# Recognition of a DUF1330 protein by a nanobody

Target, a DUF1330 domain-containing protein from Rhodobacterales: MAIKGGSSMSKGYIIAHIDVHNAEKFGQFREMSASVLSEFGGKVLVGNPTAEQREGQMKSLTIVVEFPDVDTARRFYESQGYGEARAVRQQAADTDLMIVEGV

Starting binder, a nanobody (VHH): QLQLVESGGGLVQAGGSLRLSCTASGFTSAMGWFRQGPGKEREFVASIGWYTGNTYYADSVKGRFTISRDNAKNTLYLQMNSLKSEDTAVYYCAAFDPASFLPPGNERAYAYWGKGTRVTVSS

Predicted structure:
């Protein structure tokens, strides 16, 4: 039995775990990235620093952003506007980030 | 510990204007105004970014209220024009949680809150 996912209908996700060590620069990153997120239709589903750690070793801040599809998430990440914001984030935080297609 | 102090509230007739101020005791990132009217839940009014200066407004105040800030003075302003009786509320100044990524209309995005200043609009 072949199961075909609806890839054109599936959402794309950026999932990140972040340790912030410069709150001011992280705030700058947040503001820079917000307009780019809006441009690409990104929706923050998780962005509260209160994640409960149950297993594993995860950086304390968890971010989940939903996009219309995975190609849009990739274009957002590779965009000039996000690239500029990413450079600021890298000065402010240590980040593990992935792009994932939903079901 | 960051402190936010509002001022400028008072009694005003419908159609009038008031300007609210909020002084922060130190650095803030994004800031906003919320309000709570009698018998109502607290609601978002407006926000402004620290770095970008981008503003966001609740639909109910667009065109009538203007948010601004003076970063050198750590002061946030809300210019309220064409006031209506529905604008009667306690107005709260709020500053973003530096570790939150929630949108500016969500009050959970804010970690620091003033005690509020009362605005009463008489008809």
């Amino acid at each position: 039995m072949a199961i075909k996912g609806g890839s054109s209908m599936s959402k794309g996700y950026i999932i990140a775990h972040i340790d912030v060590h410069n709150a001011e620069k992280f705030g700058q990153f947040r503001e820079m990235s917000a307009s780019v997120l809006s441009e690409f239709g990104g929706k923050v589903l998780v962005g509260n620093p209160t994640a409960e750690q149950r297993e594993g070793q995860m950086k304390s801040l968890t971010i989940v952003v939903e996009f219309p599809d995975v190609d849009t998430a990739r274009r957002f990440y590779e965009s000039q506007g996000y690239g500029e914001a990413r450079a600021v984030r890298q000065q402010a935080a240590d980040t593990d980030l992935m792009i994932v297609e939903g079901v | 510990q960051l402190q936010l102090v509002e001022s400028g509230g008072g009694l005003v007739q419908a159609g009038g204007s008031l300007r609210l101020s909020c002084t922060a005791s130190g650095f803030t990132s994004a800031m906003g105004w919320f309000r709570q009217g009698p018998g109502k839940e607290r609601e978002f009014v407006a926000s402004i970014g620290w770095y970008t200066g981008n503003t966001y407004y609740a639909d109910s105040v667009k065109g009538r209220f203007t948010i601004s800030r003076d970063n050198a003075k750590n002061t946030l302003y809300l210019q309220m024009n064409s006031l209506k009786s529905e604008d009667t509320a306690v107005y709260y100044c709020a500053a973003f949680d530096p570790a939150s990524f929630l949108p500016p209309g969500n009050e959970r995005a804010y970690a620091y809150w003033g005690k509020g200043t009362r605005v009463t609009v008489s008809s």

The site combines a helical stretch of the target, from Ala23 onward, with neighbouring strands and a loop at Gly47 to Pro49. Binder residues Trp50, Tyr51 and Thr52 hydrogen-bond to target Glu31. On another binder loop, Phe96 rests against target Arg30, while Phe101 lies among target Phe26, Phe29, Arg30, Gly47 and Ile63.

All structures and outcomes here are computed predictions, unverified by experiment. Numbering is sequential along each chain, with no antibody scheme. Each design makes one swap in the binder, starting from the best design so far, called the template.

## 1. p.Phe101Trp

With p.Phe101Trp applied, binding is predicted to be reduced. Phenylalanine occupies a largely hydrophobic pocket and shares a backbone hydrogen bond with target Gly47, whereas the tryptophan design cannot be placed reliably. The larger indole may fit the pocket poorly.

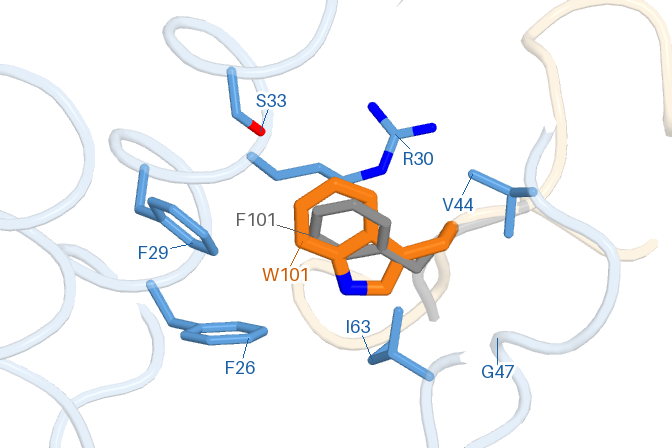
The p.Phe101Trp swap, with the old side chain in gray, the new in orange, and target residues including Phe26, Phe29 and Ile63 in blue. Only one of the repeated predictions is pictured each time, with dashes for its possible hydrogen bonds; the text follows the consensus of the predictions, so the two can differ.

## 2. p.Phe101Ile

In the presence of p.Phe101Ile, modelled binding appears diminished. Isoleucine keeps the backbone bond and reaches target Val44, but gives up packing against target Phe29 and Gly47. Hydrophobicity alone seems insufficient, perhaps because a side chain branched so near the backbone fills the pocket differently.

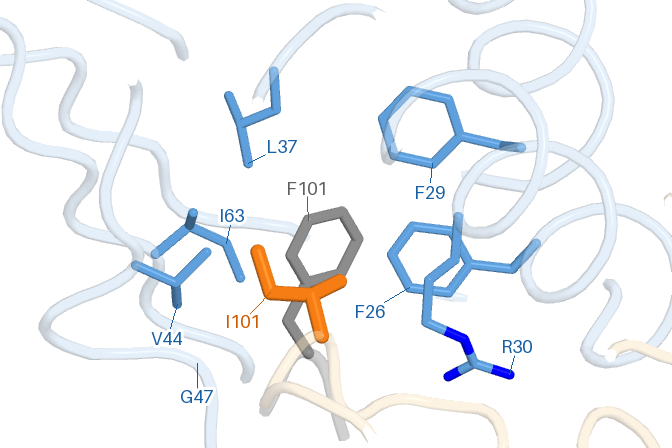
The p.Phe101Ile swap among target Phe26, Phe29, Val44 and Ile63.

## 3. p.Gly49Pro

The p.Gly49Pro mutant is classified as strongly affinity-reducing in the prediction. Glycine only grazes target Glu31, and with proline no dependable binding arrangement emerges. Proline restricts the backbone and may distort the adjoining binder residues that hold this glutamate.

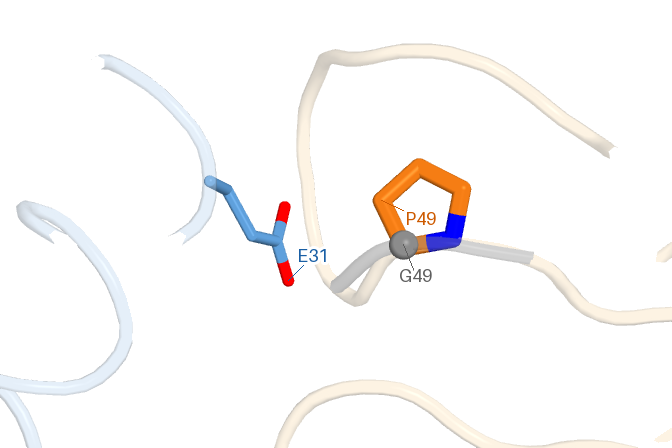
The p.Gly49Pro design laid onto the template's pose, beside target Glu31.

## 4. p.Tyr51Glu

The p.Tyr51Glu swap gives a far worse predicted binder. Tyrosine lies against target Gln28, Glu31 and Met32 and hydrogen-bonds to Gln28; the glutamate design has no well-defined position on the target. Losing the ring probably costs packing, and a negative charge near Glu31 may add repulsion.

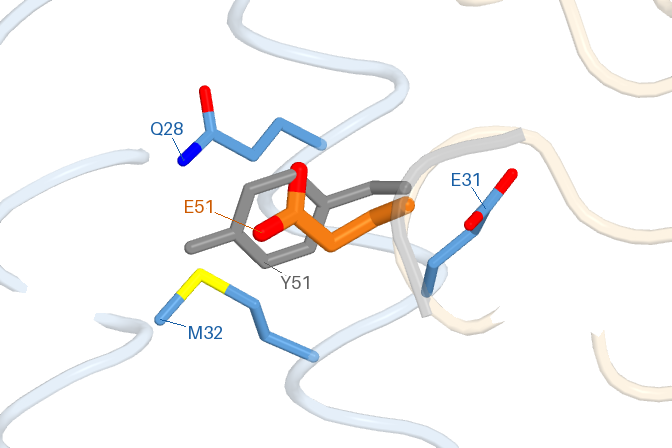
The p.Tyr51Glu swap beside target Gln28, Glu31 and Met32.

## 5. p.Tyr51Asn

With p.Tyr51Asn applied, binding is expected to be greatly reduced. The tyrosine contacts again give way to an uncertain placement. Since asparagine is neutral, repulsion cannot explain both results, and loss of the broad ring against the target helix is the likelier common cause.

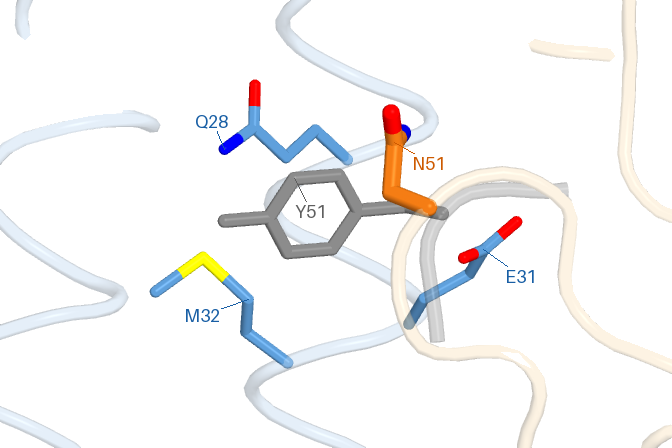
The p.Tyr51Asn swap beside target Gln28, Glu31 and Met32.

## 6. p.Phe101Leu

In the presence of p.Phe101Leu, computed binding appears essentially unaffected, and the template keeps phenylalanine. Leucine preserves packing with target Phe26, Phe29, Arg30 and Ile63, along with the backbone bond to Gly47. Unlike its isomer isoleucine, it reaches Phe29, suggesting that shape matters more here than aromaticity.

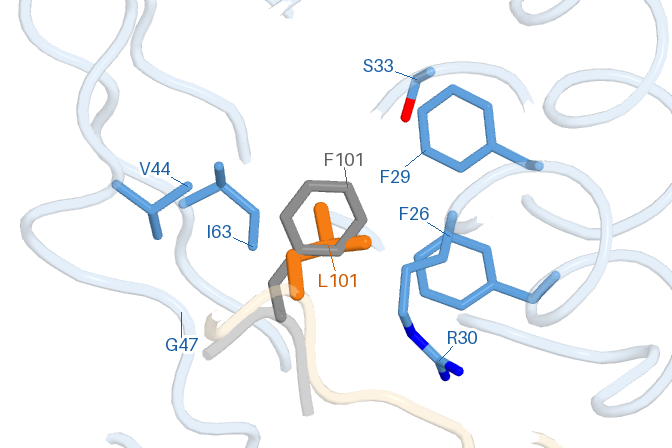
The p.Phe101Leu swap among target Phe26, Phe29, Arg30 and Ile63.

## 7. p.Tyr51Phe

The p.Tyr51Phe mutant is predicted to be affinity-enhancing and becomes the template. Removing the hydroxyl ends the hydrogen bond to target Gln28, and packing against Glu31 and Met32 also lapses. The ring still rests on Gln28, and the backbone bond to Glu31 survives. These contacts do not explain the gain, although the hydroxyl may cost more to strip of water than its bond repays.

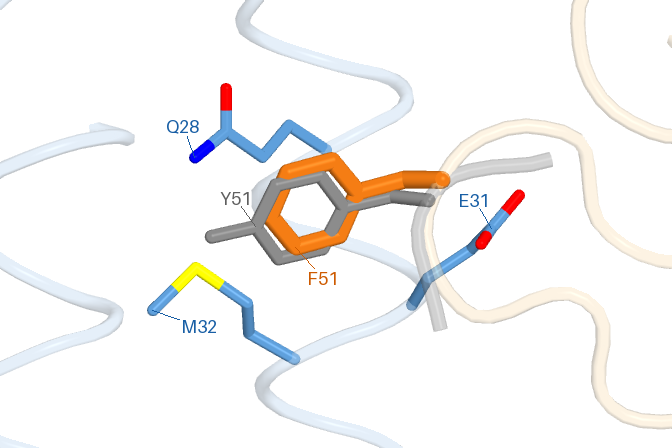
The p.Tyr51Phe swap beside target Gln28, Glu31 and Met32.

## 8. p.Pro98Leu

The p.Pro98Leu swap yields a worse modelled binder. Leucine touches target Ala23 as proline does and adds a backbone hydrogen bond to target Arg30, while binder Phe51 gains contact with target Glu24. Added contacts cannot account for the decline; proline's rigidity may help to shape the loop.

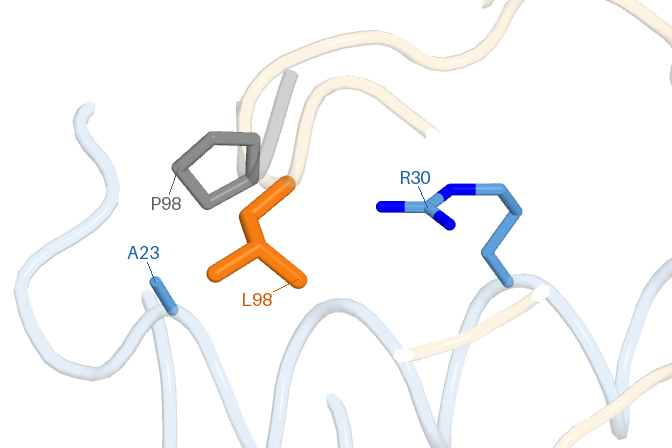
The p.Pro98Leu swap near target Ala23 and Arg30.

## 9. p.Phe96Asp

With p.Phe96Asp applied, predicted binding is reduced. A salt bridge to target Arg30 replaces the ring's packing against it. Binder Phe101 also loses contact with target Leu37, and binder Leu102 with target Gly47. Charge pairing apparently fails to compensate for a less well seated loop.

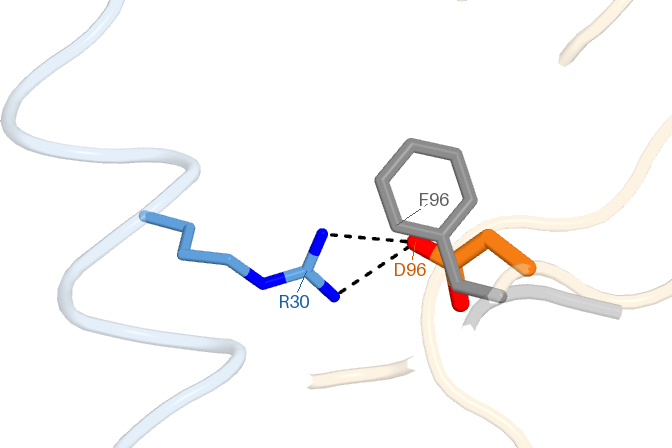
The p.Phe96Asp swap beside target Arg30.

## 10. p.Gly49Arg

In the presence of p.Gly49Arg, modelled binding appears sharply diminished. Glycine's faint contact with target Glu31 might suggest an opportunity for a salt bridge, but the arginine design has no credible placement. There is probably too little room for a long side chain.

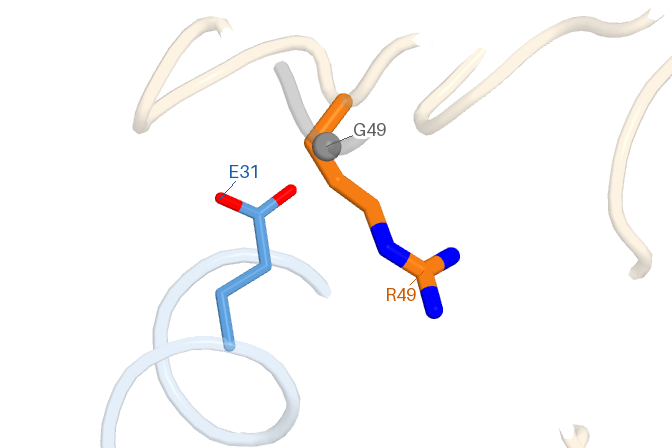
The p.Gly49Arg swap beside target Glu31.

## 11. p.Trp50Arg

The p.Trp50Arg mutant is computed to be affinity-enhancing, and the swap joins p.Tyr51Phe in the template. Arginine keeps the backbone bond to target Glu31 but lacks tryptophan's packing against target Glu24, which binder Phe51 now touches. No salt bridge appears, so the benefit may come from longer-range attraction to these glutamates or from better seating of the neighbouring ring.

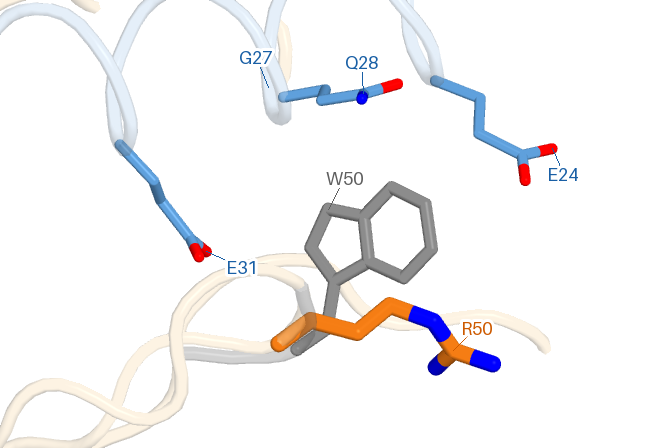
The p.Trp50Arg swap near target Glu24, Gly27, Gln28 and Glu31.

## 12. p.Phe96Trp

The p.Phe96Trp swap makes a worse predicted binder. Either ring lies against target Arg30, and binder Ala99 gains contact with target Phe26. However, binder Phe101 parts from target Leu37, and binder Pro103 from target Val44. The extra bulk seems to shift the loop in the pocket.

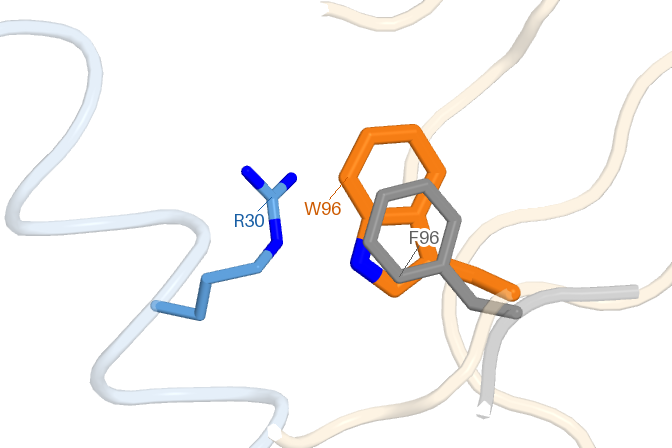
The p.Phe96Trp swap beside target Arg30.

## 13. p.Phe101Thr

With p.Phe101Thr applied, binding is expected to fall steeply. In this template, phenylalanine contacts target Phe26, Phe29, Arg30, Leu37, Val44 and Ile63. Threonine retains only Ile63 and loses the backbone bond to target Gly47, while binder Leu102 and Pro103 let go of Gly47 and Val44. A small polar residue probably underfills the pocket and loosens its neighbours.

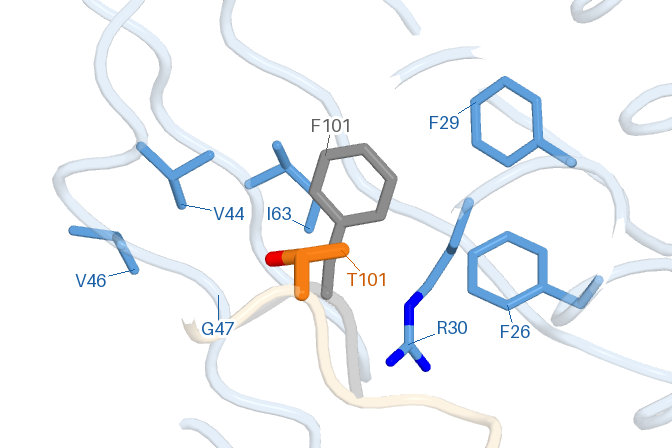
The p.Phe101Thr swap among target Phe26, Phe29, Gly47 and Ile63.

## 14. p.Gly49Tyr

In the presence of p.Gly49Tyr, computed binding appears diminished. Tyrosine presses against target Glu31 and Ala34, where glycine makes almost no contact. In exchange, binder Thr52 loses a hydrogen bond to Glu31, and binder Phe101 loses target Leu37 and Val44. The ring may act as a wedge that displaces more valuable interactions.

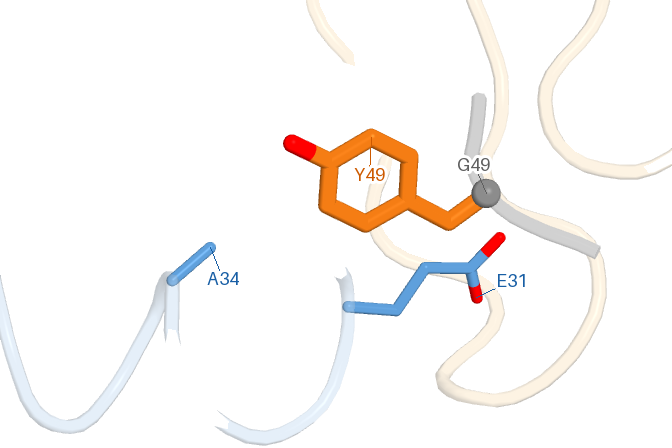
The p.Gly49Tyr swap beside target Glu31 and Ala34.

## 15. p.Phe96Thr

The p.Phe96Thr mutant is predicted to be affinity-reducing. Threonine hydrogen-bonds to target Arg30 instead of packing against it, and binder Pro103 loses target Val44. Together with the aspartate result, this suggests that a flat ring serves this arginine better than a short polar partner.

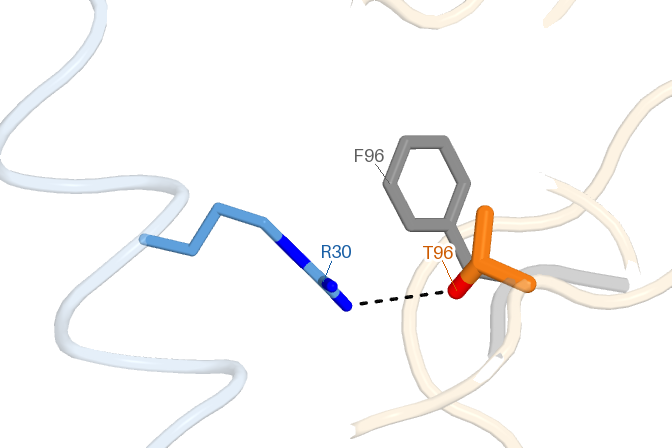
The p.Phe96Thr swap beside target Arg30.

## 16. p.Gly49Asn

The p.Gly49Asn swap produces a far worse modelled binder. Glycine's glancing approach to target Glu31 gives way to an unreliable placement of the binder. With proline, arginine, tyrosine and asparagine all unfavorable, the position probably depends on glycine's small size or backbone freedom.

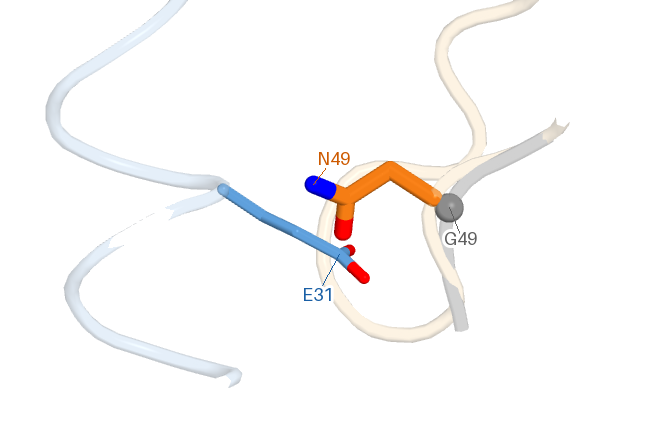
The p.Gly49Asn design laid onto the template's pose, beside target Glu31.

## 17. p.Pro103Ile

With p.Pro103Ile applied, computed binding is reduced. Proline rests on target Val44, whereas isoleucine makes no consistent contact with the target. The proline ring plausibly sets the bend that brings this part of the loop to the strand.

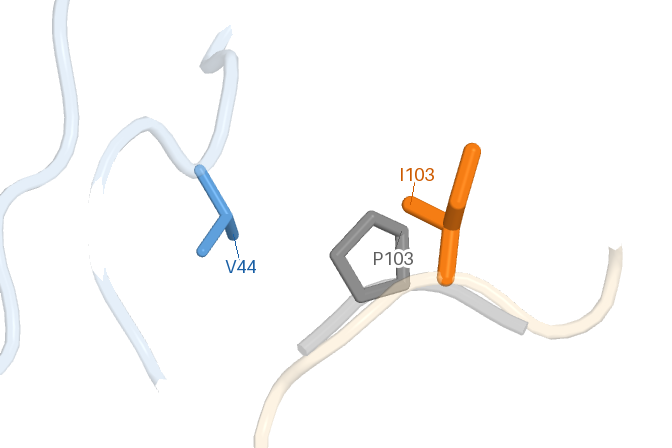
The p.Pro103Ile swap near target Val44.

## 18. p.Phe101Trp

In the presence of p.Phe101Trp, now on the template carrying Arg50 and Phe51, predicted binding appears greatly diminished. Tryptophan stays at the pocket and touches target Gly47, but loses the backbone bond to it and the packing with target Phe26 and Leu37. Binder Leu102 and Pro103 also separate from target Gly47 and Val44. An oversized ring prying the loop away would explain both tryptophan designs at this position.

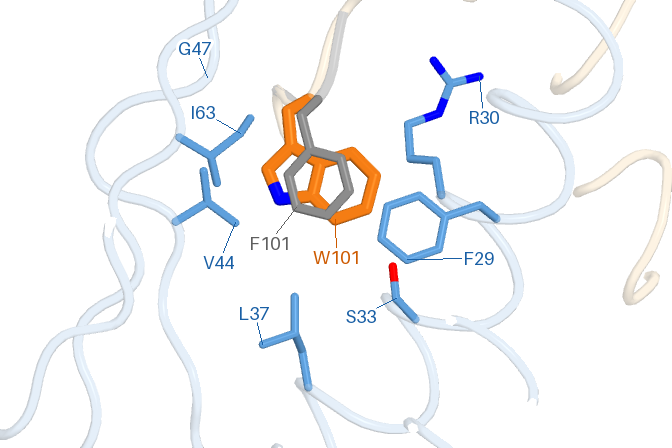
The p.Phe101Trp swap among target Phe29, Leu37, Val44, Gly47 and Ile63.

## 19. p.Ala99Tyr

The p.Ala99Tyr mutant is predicted to be affinity-enhancing and becomes the template. Alanine merely brushes target Phe26, Pro49 and Leu61, whereas tyrosine settles against target Val20, Ala23 and Pro49. Its ring probably covers a nonpolar patch that a methyl group is too short to use.

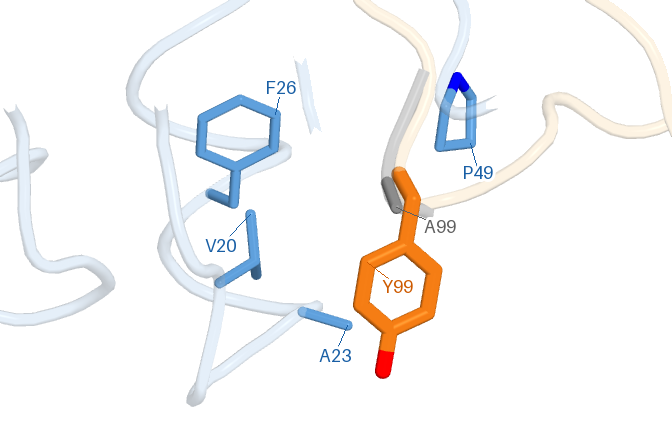
The p.Ala99Tyr swap among target Val20, Ala23, Phe26 and Pro49.

## What the target wants from a binder

The best design is p.Trp50Arg + p.Tyr51Phe + p.Ala99Tyr. It is predicted to bind far better than the starting nanobody, and its interface is modelled with confidence.

Final sequence: QLQLVESGGGLVQAGGSLRLSCTASGFTSAMGWFRQGPGKEREFVASIGRFTGNTYYADSVKGRFTISRDNAKNTLYLQMNSLKSEDTAVYYCAAFDPYSFLPPGNERAYAYWGKGTRVTVSS

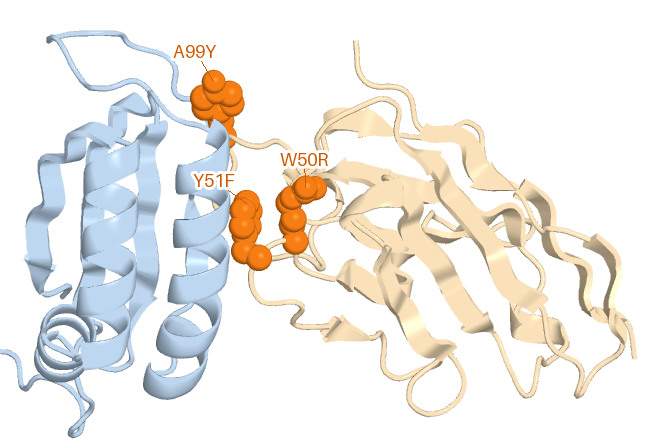
The final complex, with the target in pale blue, the binder in pale orange, and side chains that differ from the start as orange spheres.

At the target's hydrophobic pocket, the predictions favor phenylalanine at binder position 101, with leucine about equal in the starting context. Both fit while keeping the backbone bond to target Gly47; bulky tryptophan and beta-branched isoleucine or threonine are best avoided. The surrounding binder loop does best with Phe96 against target Arg30, prolines at 98 and 103, and Tyr99 covering the nonpolar patch at target Val20, Ala23 and Pro49.

Along the acidic face of the target helix, binder residues 50 to 52 hold target Glu31 through backbone hydrogen bonds. Here the predictions favor glycine at binder position 49, positively charged arginine at 50, and a ring at 51, preferably phenylalanine, over a smaller polar or acidic group. Across the site, they disfavor gaining a salt bridge, hydrogen bond or packing contact at the expense of the fit of binder residues 101 to 103.